# Self-test: reading mutations at a binder's interface

Target, the ATP-cone domain-containing protein from Candidatus Woesebacteria: MSGVLQIQKKDGSSQDYDRRKLLTSLIRAQATPEQAMRVATDIETWLVSQNIQVVKSDDIKARIMEDLNKINPDAAHAYEVYKKAVAEAQK

Starting binder, a 94-residue minibinder: NILAKFFGLPESVADSFEVLSITPFDLPSTNFVQFDFLIKSKSGKEYDPFLRVDKKTGKKFIYALVVNEIVVPNPTPKEVEKILKEIIEEDKKQ

The two are predicted to dock like this:
């Protein structure tokens, strides 16, 4: 079985951590390509430092928001708004 | 083929990928709507080309391509074609 890090969601489901999906989310939030790659690298460094196989969705989102606010506060806001818009569209 | 049409790709290249979704995002600080494509190659790997369309004129350009754990900024249609052809050839090695 692979050693791929798992993201555990509030509903109990899980999914593989996927750098591509993170990069895509950041581009949707209007981060530049360079900013998206920087944030993804910082998140992965943080995940390695945690020495875990499972991370809670809320914990990784909080860290993403923290990193985005440091380099692109408008992208951090757009990321939050985007998450609300996606949830509303699914209804 | 919608991928060929919107990204200016040869049909033979576009036909090697399945379009799984197209998600629009309004970019309120700009005049653009961004379309996030999710595509899948024959090997099952997923890729994300991003298209931006000017809301007033309909003019479009490729904003980014997420591939191989990097983001390729503002690629031309020819650059996207080259990258996708490389993916097709890599898939044949499987």
């Amino acid at each position: 079985m692979s050693g791929v890090l798992q993201i555990q969601k509030k509903d109990g489901s899980s999914q593989d951590y996927d750098r591509r999906k993170l990069l895509t989310s950041l581009i949707r939030a209007q981060a530049t390509p360079e900013q998206a790659m920087r944030v993804a690298t910082d998140i992965e460094t943080w995940l390695v430092s945690q020495n875990i196989q499972v991370v809670k969705s809320d914990d990784i989102k909080a860290r993403i928001m923290e990193d985005l606010n440091k380099i692109n506060p408008d992208a951090a806001h757009a990321y939050e708004v985007y998450k609300k818009a996606v949830a509303e569209a699914q209804k | 083929n919608i991928l060929a049409k919107f990204f200016g790709l040869p049909e033979s290249v576009a036909d090697s990928f399945e379009v799984l979704s197209i998600t629009p995002f309004d970019l309120p600080s700009t005049n653009f709507v961004q379309f996030d494509f999710l595509i899948k190659s024959k090997s099952g790997k997923e890729y994300d080309p991003f298209l931006r369309v000017d809301k007033k004129t309909g003019k479009k350009f490729i904003y980014a391509l997420v591939v191989n754990e990097i983001v390729v900024p503002n690629p031309t249609p020819k650059e996207v074609e080259k990258i996708l052809k490389e993916i097709i050839e890599e898939d044949k090695k499987q």

The target site is mostly helical. It mixes positive residues (Arg19, Arg20, Arg28) with apolar ones (Leu23, Ile27, Pro33, Met37), and a short loop, Gln30 to Thr32, lies beside them. The starting binder meets it largely with β-strands. Its Asp36 pairs with the target's Arg28, and its Glu46 and Asp48 pair with Arg20. Its Phe50, Tyr63, Val66 and Val71 cover the apolar patch.

Every structure and verdict here is a prediction model's opinion of the interface; nothing was measured at the bench. Each trial mutates the incumbent, meaning the best design so far, and is judged against it.

## Leu38→Ile/Val66→Ala

Problem: Does Leu38→Ile/Val66→Ala impair binding of this binder to the target?

Solution: Yes, binding is predicted to be impaired, and the incumbent stays. On strand 4, Val66 lies against the target's Arg20 and Leu23; Ala66 holds neither steadily. On strand 2, Leu38 only grazes Arg20, and Ile38 loses even that. Alanine is probably too small to fill valine's place, though the trial doesn't separate the two mutations.

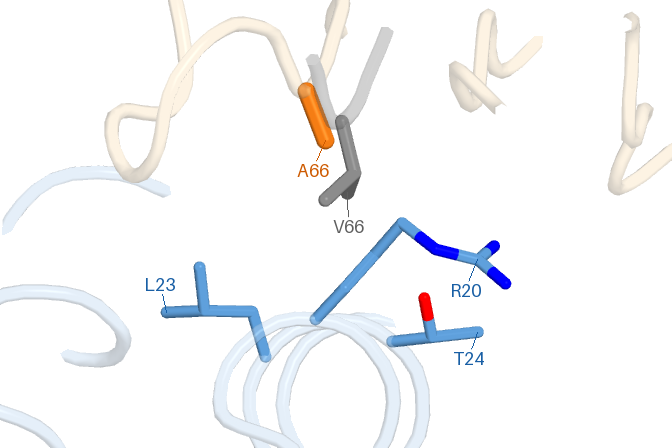
Close-up of Val66→Ala, with the old side chain gray, the new one orange, and the target's Arg20, Leu23 and Thr24 blue. Each close-up shows one of several predicted models, with close polar atoms joined by dashes; some don't hold up in repeat predictions, and the text doesn't count them.

## Val66→Ala/Glu69→Tyr/Ile70→Asp

Problem: Tag the Val66→Ala/Glu69→Tyr/Ile70→Asp variant with one of: better, worse, tie.

Solution: Worse, by prediction, so the incumbent stays. Val66 covers the target's Arg20 and Leu23, Glu69 sits by Arg19 and bonds to it through its backbone, and Ile70 rests on Met37. With all three changed, the model no longer places the binder reliably. One likely contributor is Asp70, which puts a charge where an apolar chain met Met37.

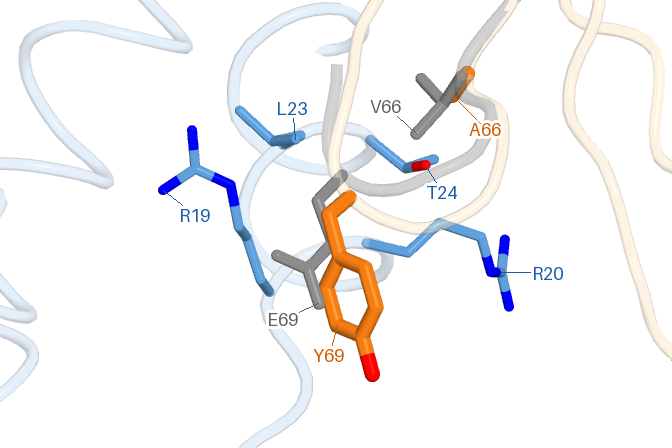
Close-up of Glu69→Tyr and Val66→Ala, with the target's Arg19, Arg20, Leu23 and Thr24.

## Asp48→Glu/Glu69→Phe/Ile70→Leu

Problem: Is Asp48→Glu/Glu69→Phe/Ile70→Leu a gain-of-affinity substitution?

Solution: No, it is predicted to reduce affinity, and the incumbent stays. Yet most contacts survive. On strand 3, Glu48 keeps the salt bridge with the target's Arg20 and the hydrogen bond to Thr24, but no longer lies against Arg20. Phe69 and Leu70 repeat the contacts of the residues they replace. So small a change in contacts doesn't really explain the loss.

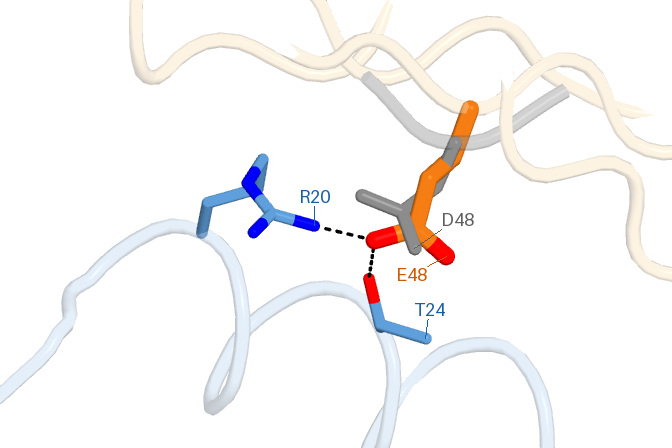
Close-up of Asp48→Glu, with the target's Arg20 and Thr24.

## Leu27→Arg/Ser41→Arg/Asp48→Asn

Problem: Would you be so kind as to tell me whether the Leu27→Arg/Ser41→Arg/Asp48→Asn variant binds the target more tightly or more loosely than the incumbent does?

Solution: More tightly, according to the prediction, so all three mutations carry forward. In a loop, Arg27 still lies along the target's Gln30 and adds a hydrogen bond to it, a polar partner for a polar residue. Asn48 gives up the salt bridge with Arg20 but hydrogen-bonds to both Arg20 and Thr24. The binder's unchanged Phe32 now also rests on Gln30. Arg41 has no steady contact, and the gain can't be assigned to any one mutation.

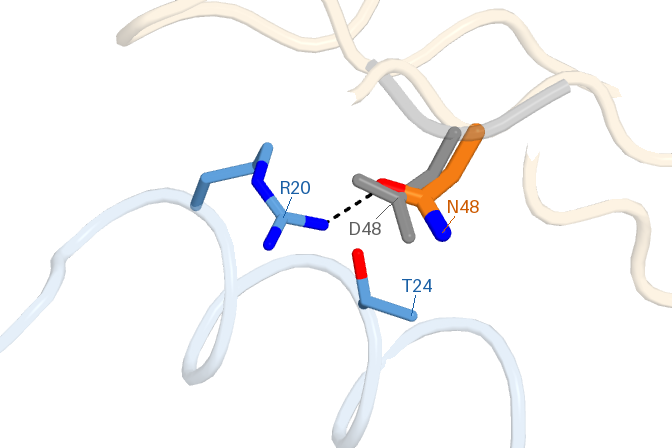
Close-up of Asp48→Asn, with the target's Arg20 and Thr24.

## Phe32→Leu/Asn68→Met

Problem: Does Phe32→Leu/Asn68→Met impair binding of this binder to the target?

Solution: Yes, the model expects weaker binding, and the incumbent stays. Phe32, on strand 2, lies against the target's Gln30, while Leu32 has no steady contact. Leucine is smaller and lacks the flat ring, which may be why. In the loop at 68, asparagine and methionine alike only skim Arg20.

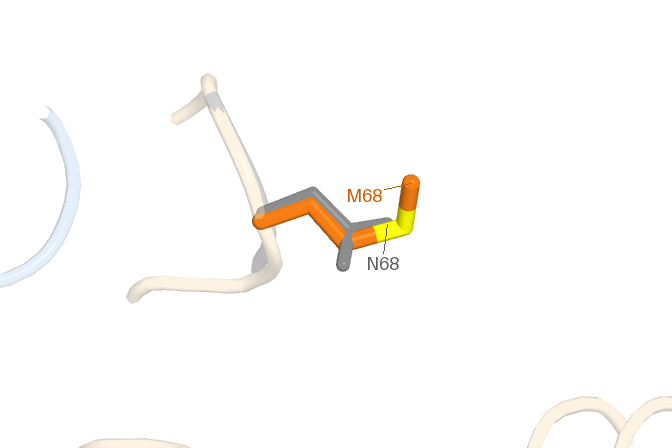
Close-up of Asn68→Met, where no target residue is close enough to be drawn.

## Asp36→Leu/Phe50→Arg

Problem: Tag the Asp36→Leu/Phe50→Arg variant with one of: better, worse, tie.

Solution: Worse, and by a wide predicted margin; the incumbent stays. Asp36 forms a salt bridge with the target's Arg28, and Phe50 covers Thr24 and Ile27. After the double change the binder has no dependable placement. Arginine at 50 probably suits this spot badly, since it sets a charge against Ile27, but the two mutations are not tested apart.

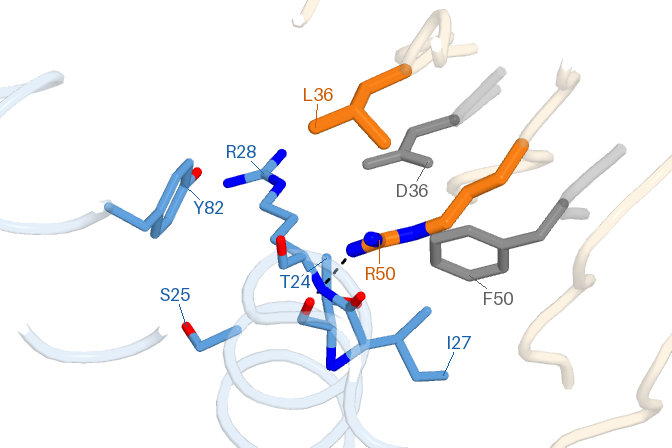
Close-up of Phe50→Arg and Asp36→Leu, with the target's Thr24, Ser25, Ile27, Arg28 and Tyr82.

## Phe50→Leu/Val66→Tyr/Val71→Met

Problem: Is Phe50→Leu/Val66→Tyr/Val71→Met a gain-of-affinity substitution?

Solution: No, predicted affinity falls sharply, and the incumbent stays. All three positions face the apolar patch: Phe50 meets the target's Thr24 and Ile27, Val66 meets Arg20 and Leu23, and Val71, on strand 5, touches Leu23, Ile27, Pro33 and Met37. The replacements are still largely apolar, yet the predicted placement is lost. Size and shape therefore seem to matter here as well as polarity.

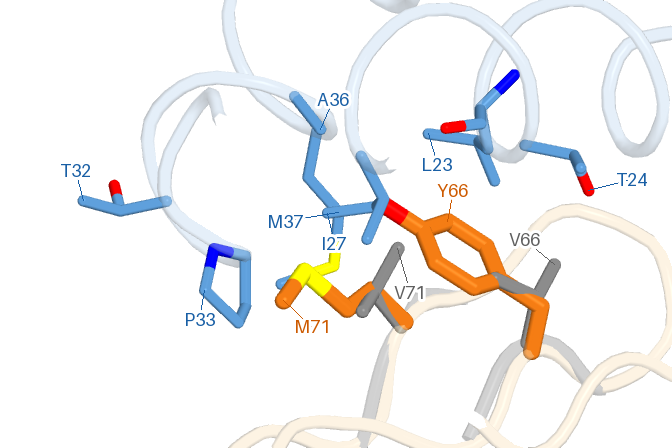
Close-up of Val71→Met and Val66→Tyr, laid onto the earlier design's pose, with target residues including Leu23, Ile27, Pro33 and Met37.

## Asp36→Gly/Glu69→Lys

Problem: Would you be so kind as to tell me whether the Asp36→Gly/Glu69→Lys variant binds the target more tightly or more loosely than the incumbent does?

Solution: More tightly, the model predicts, so Gly36 and Lys69 carry forward. This is surprising, because Gly36 loses the salt bridge with the target's Arg28. Lys69 keeps the backbone hydrogen bond to Arg19 and the contact beside it. Elsewhere, the binder's Phe25 trades Arg28 for Gln30 and Ala78, Glu46 adds a backbone hydrogen bond to Arg20, and Arg27 loses its hydrogen bond to Gln30. These mixed shifts don't clearly account for the gain.

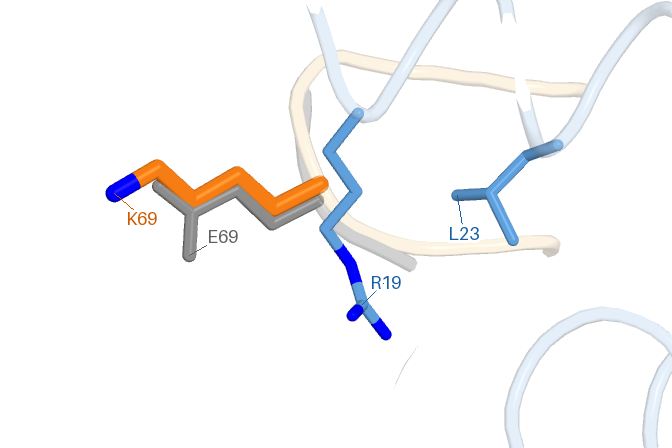
Close-up of Glu69→Lys, with the target's Arg19 and Leu23.

## Leu38→Phe/Tyr63→His/Asn68→Gln

Problem: Does Leu38→Phe/Tyr63→His/Asn68→Gln impair binding of this binder to the target?

Solution: Yes, impaired binding is predicted, and the incumbent stays. Phe38 actually gains a contact with the target's Thr24, and Gln68 has only faint ones. On strand 4, though, Tyr63 rests firmly on Ile27 and Pro33, where His63 is left with a light touch. Histidine's smaller, more polar ring is a plausible reason.

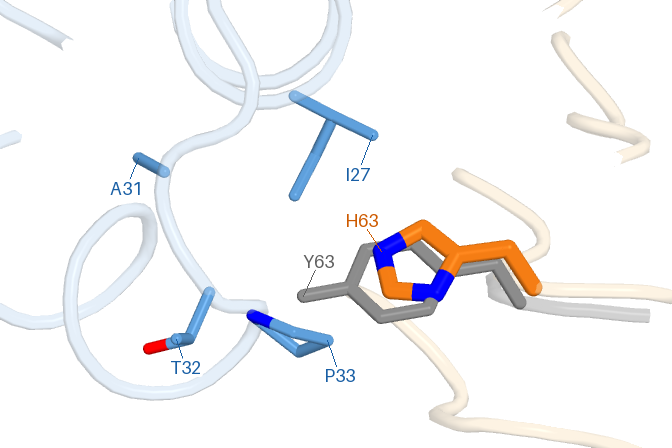
Close-up of Tyr63→His, with the target's Ile27, Ala31, Thr32 and Pro33.

## Lys40→Glu/Lys69→Glu

Problem: Tag the Lys40→Glu/Lys69→Glu variant with one of: better, worse, tie.

Solution: Tie; predicted binding is about the same, and the incumbent keeps both lysines. Position 40 has no steady contact with either residue. At 69, glutamate and lysine make the same contacts with the target's Arg19. Because the hydrogen bond there comes from the binder's backbone, it can plausibly outlast a reversal of side-chain charge.

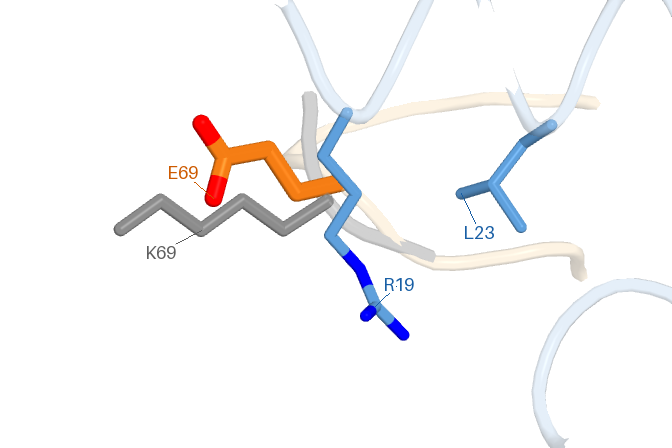
Close-up of Lys69→Glu, with the target's Arg19 and Leu23.

## Leu38→Ile/Ile70→Val/Val71→Glu

Problem: Is Leu38→Ile/Ile70→Val/Val71→Glu a gain-of-affinity substitution?

Solution: No, a large drop in affinity is predicted, and the incumbent stays. Val71 touches four target residues, Leu23, Ile27, Pro33 and Met37, whereas Leu38 and Ile70 have only marginal contacts in this incumbent. The variant's placement is unreliable. A charged glutamate facing that apolar group is the likeliest problem, though it is not tested alone.

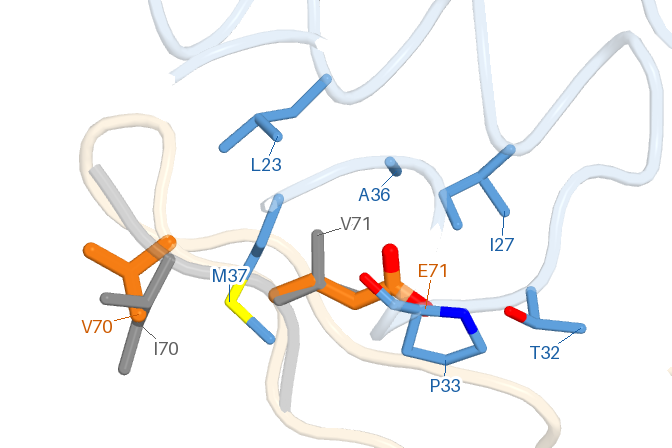
Close-up of Val71→Glu and Ile70→Val, laid onto the earlier design's pose, with target residues including Leu23, Ile27, Pro33 and Met37.

## Leu38→Ser/Asn48→Gln/Phe50→Met

Problem: Would you be so kind as to tell me whether the Leu38→Ser/Asn48→Gln/Phe50→Met variant binds the target more tightly or more loosely than the incumbent does?

Solution: Much more loosely, by prediction, so the incumbent stays. Asn48 hydrogen-bonds to the target's Arg20 and Thr24, and Phe50 lies against Thr24, Ile27 and Arg28. None of this can be relied on in the variant. Methionine has no aromatic ring to replace phenylalanine's, which may contribute, but the three mutations remain entangled.

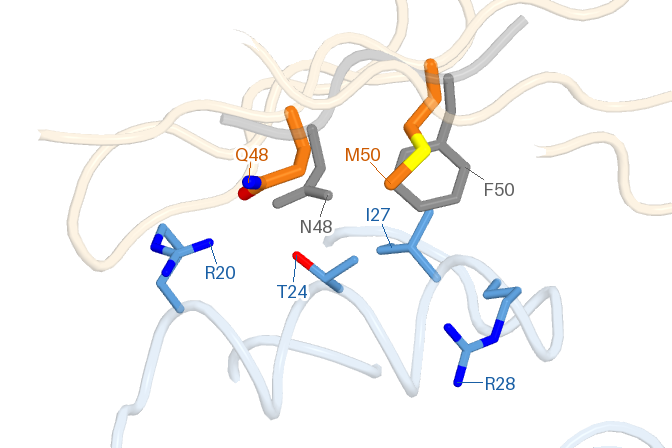
Close-up of Phe50→Met and Asn48→Gln, with the target's Arg20, Thr24, Ile27 and Arg28.

## Gly36→Glu/Phe61→Arg/Asn68→Gly

Problem: Does Gly36→Glu/Phe61→Arg/Asn68→Gly impair binding of this binder to the target?

Solution: No, it is predicted to improve binding, and all three mutations carry forward. Glu36 forms a salt bridge with the target's Arg28, opposite charges meeting, and also lies against Thr24. Phe25 returns to Arg28 and contacts Tyr82, while Arg27 regains its hydrogen bond to Gln30. Arg61 has no steady contact and Gly68 only slight ones, so Glu36 offers the clearest explanation, not a proven one.

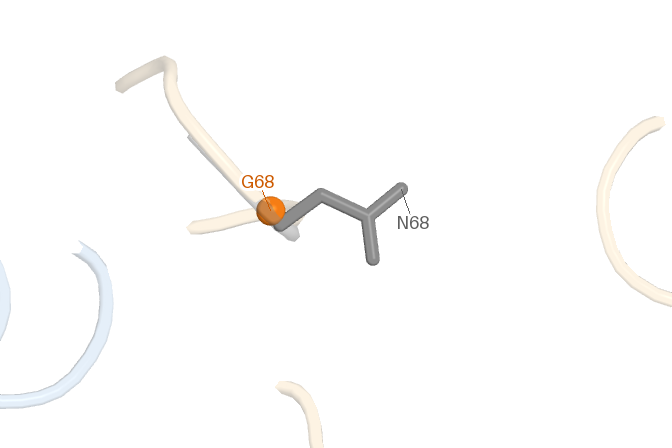
Close-up of Asn68→Gly, where no target residue is close enough to be drawn.

## Glu36→Asn/Tyr63→Glu/Ile70→Val

Problem: Tag the Glu36→Asn/Tyr63→Glu/Ile70→Val variant with one of: better, worse, tie.

Solution: Worse, with a large predicted loss; the incumbent stays. Asn36 still lies against the target's Arg28 but, being uncharged, has no salt bridge. Glu63 merely brushes Pro33, where Tyr63 covers Ile27 and Pro33. Val70 has a weaker hold on Met37 than Ile70. All three positions lose something, so the blame can't be divided.

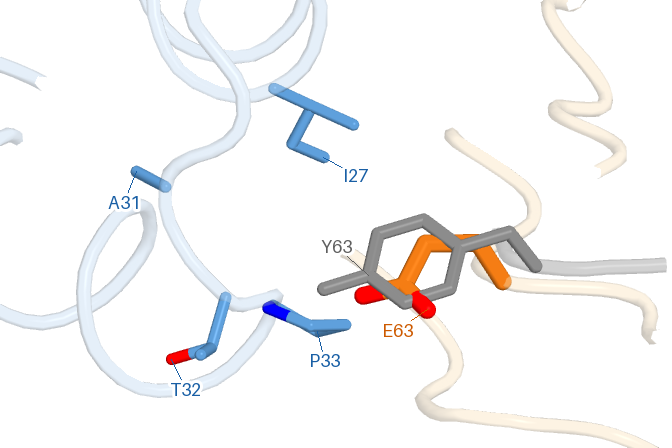
Close-up of Tyr63→Glu, with the target's Ile27, Ala31, Thr32 and Pro33.

## Gln34→Glu/Tyr63→Met

Problem: Is Gln34→Glu/Tyr63→Met a gain-of-affinity substitution?

Solution: No, affinity is predicted to fall heavily, and the incumbent stays. On strand 2, the side chain of Gln34 hydrogen-bonds to the backbone of the target's Ile27; Glu34 loses that bond. Met63 has no steady contact, perhaps because it lacks tyrosine's aromatic ring. Contacts also disappear at the binder's Phe25, Phe32 and Asn48.

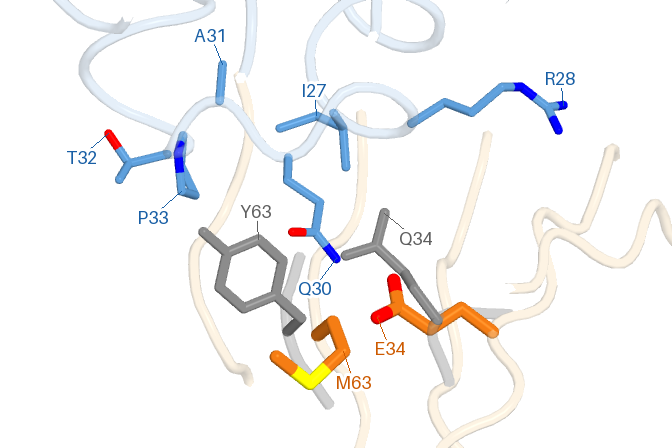
Close-up of Tyr63→Met and Gln34→Glu, with target residues including Ile27, Arg28, Gln30 and Pro33.

## Phe25→Met/Ala64→Gln

Problem: Would you be so kind as to tell me whether the Phe25→Met/Ala64→Gln variant binds the target more tightly or more loosely than the incumbent does?

Solution: Far more loosely, the model predicts, and the incumbent stays. Phe25, on strand 1, lies against the target's Arg28 and Tyr82, while Ala64 only grazes Ile27 and Pro33. The variant has no trustworthy placement. Losing the aromatic ring at 25 may matter, but the larger, polar Gln64 could also contribute.

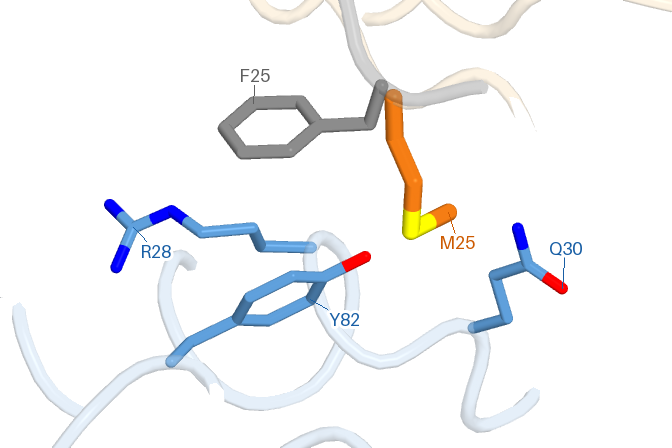
Close-up of Phe25→Met, laid onto the earlier design's pose, with the target's Arg28, Gln30 and Tyr82.

## The final design

The overall best is the incumbent formed by Gly36→Glu/Phe61→Arg/Asn68→Gly. It differs from the start by Leu27→Arg, Asp36→Glu, Ser41→Arg, Asp48→Asn, Phe61→Arg, Asn68→Gly and Glu69→Lys, and is predicted to bind far better.

Final binder: NILAKFFGLPESVADSFEVLSITPFDRPSTNFVQFEFLIKRKSGKEYNPFLRVDKKTGKKRIYALVVGKIVVPNPTPKEVEKILKEIIEEDKKQ

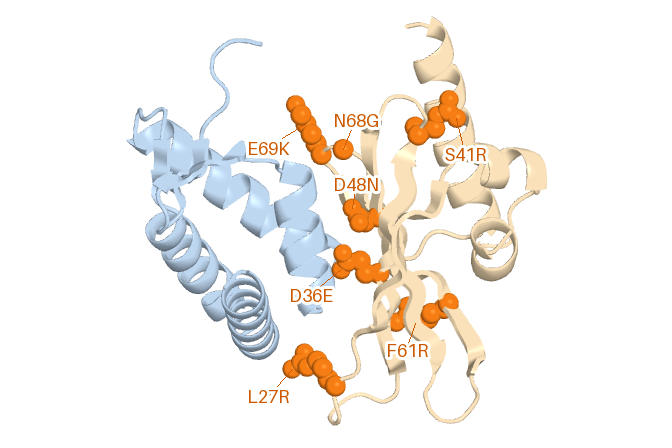
The whole final complex, with the target pale blue, the binder pale orange, and the side chains that differ from the start shown as orange spheres.

## What this target wants from a binder

The predictions favor an apolar center with polar and charged partners around it. Against the target's Leu23, Ile27, Pro33 and Met37, they favor keeping Phe50, Tyr63, Val66, Ile70 and Val71. Every replacement tried at these positions sits in a losing trial, including apolar ones, so a close fit seems to matter. Charge looks especially risky here, although no mutation was tested alone. Phe25 and Phe32 likewise look worth keeping as aromatics beside Arg28, Tyr82 and Gln30.

Around that center, Glu46 and Glu36 suit Arg20 and Arg28. An acid at 36 isn't strictly required, since Gly36 appears in one improved design. Asn48 and Arg27 offer hydrogen bonds to Arg20, Thr24 and Gln30, and Gln34 reaches the backbone of Ile27. Position 69 works mainly through its backbone and seems to tolerate either charge. Arg41 and Arg61 come with improvements but touch nothing steadily, so their value remains unexplained.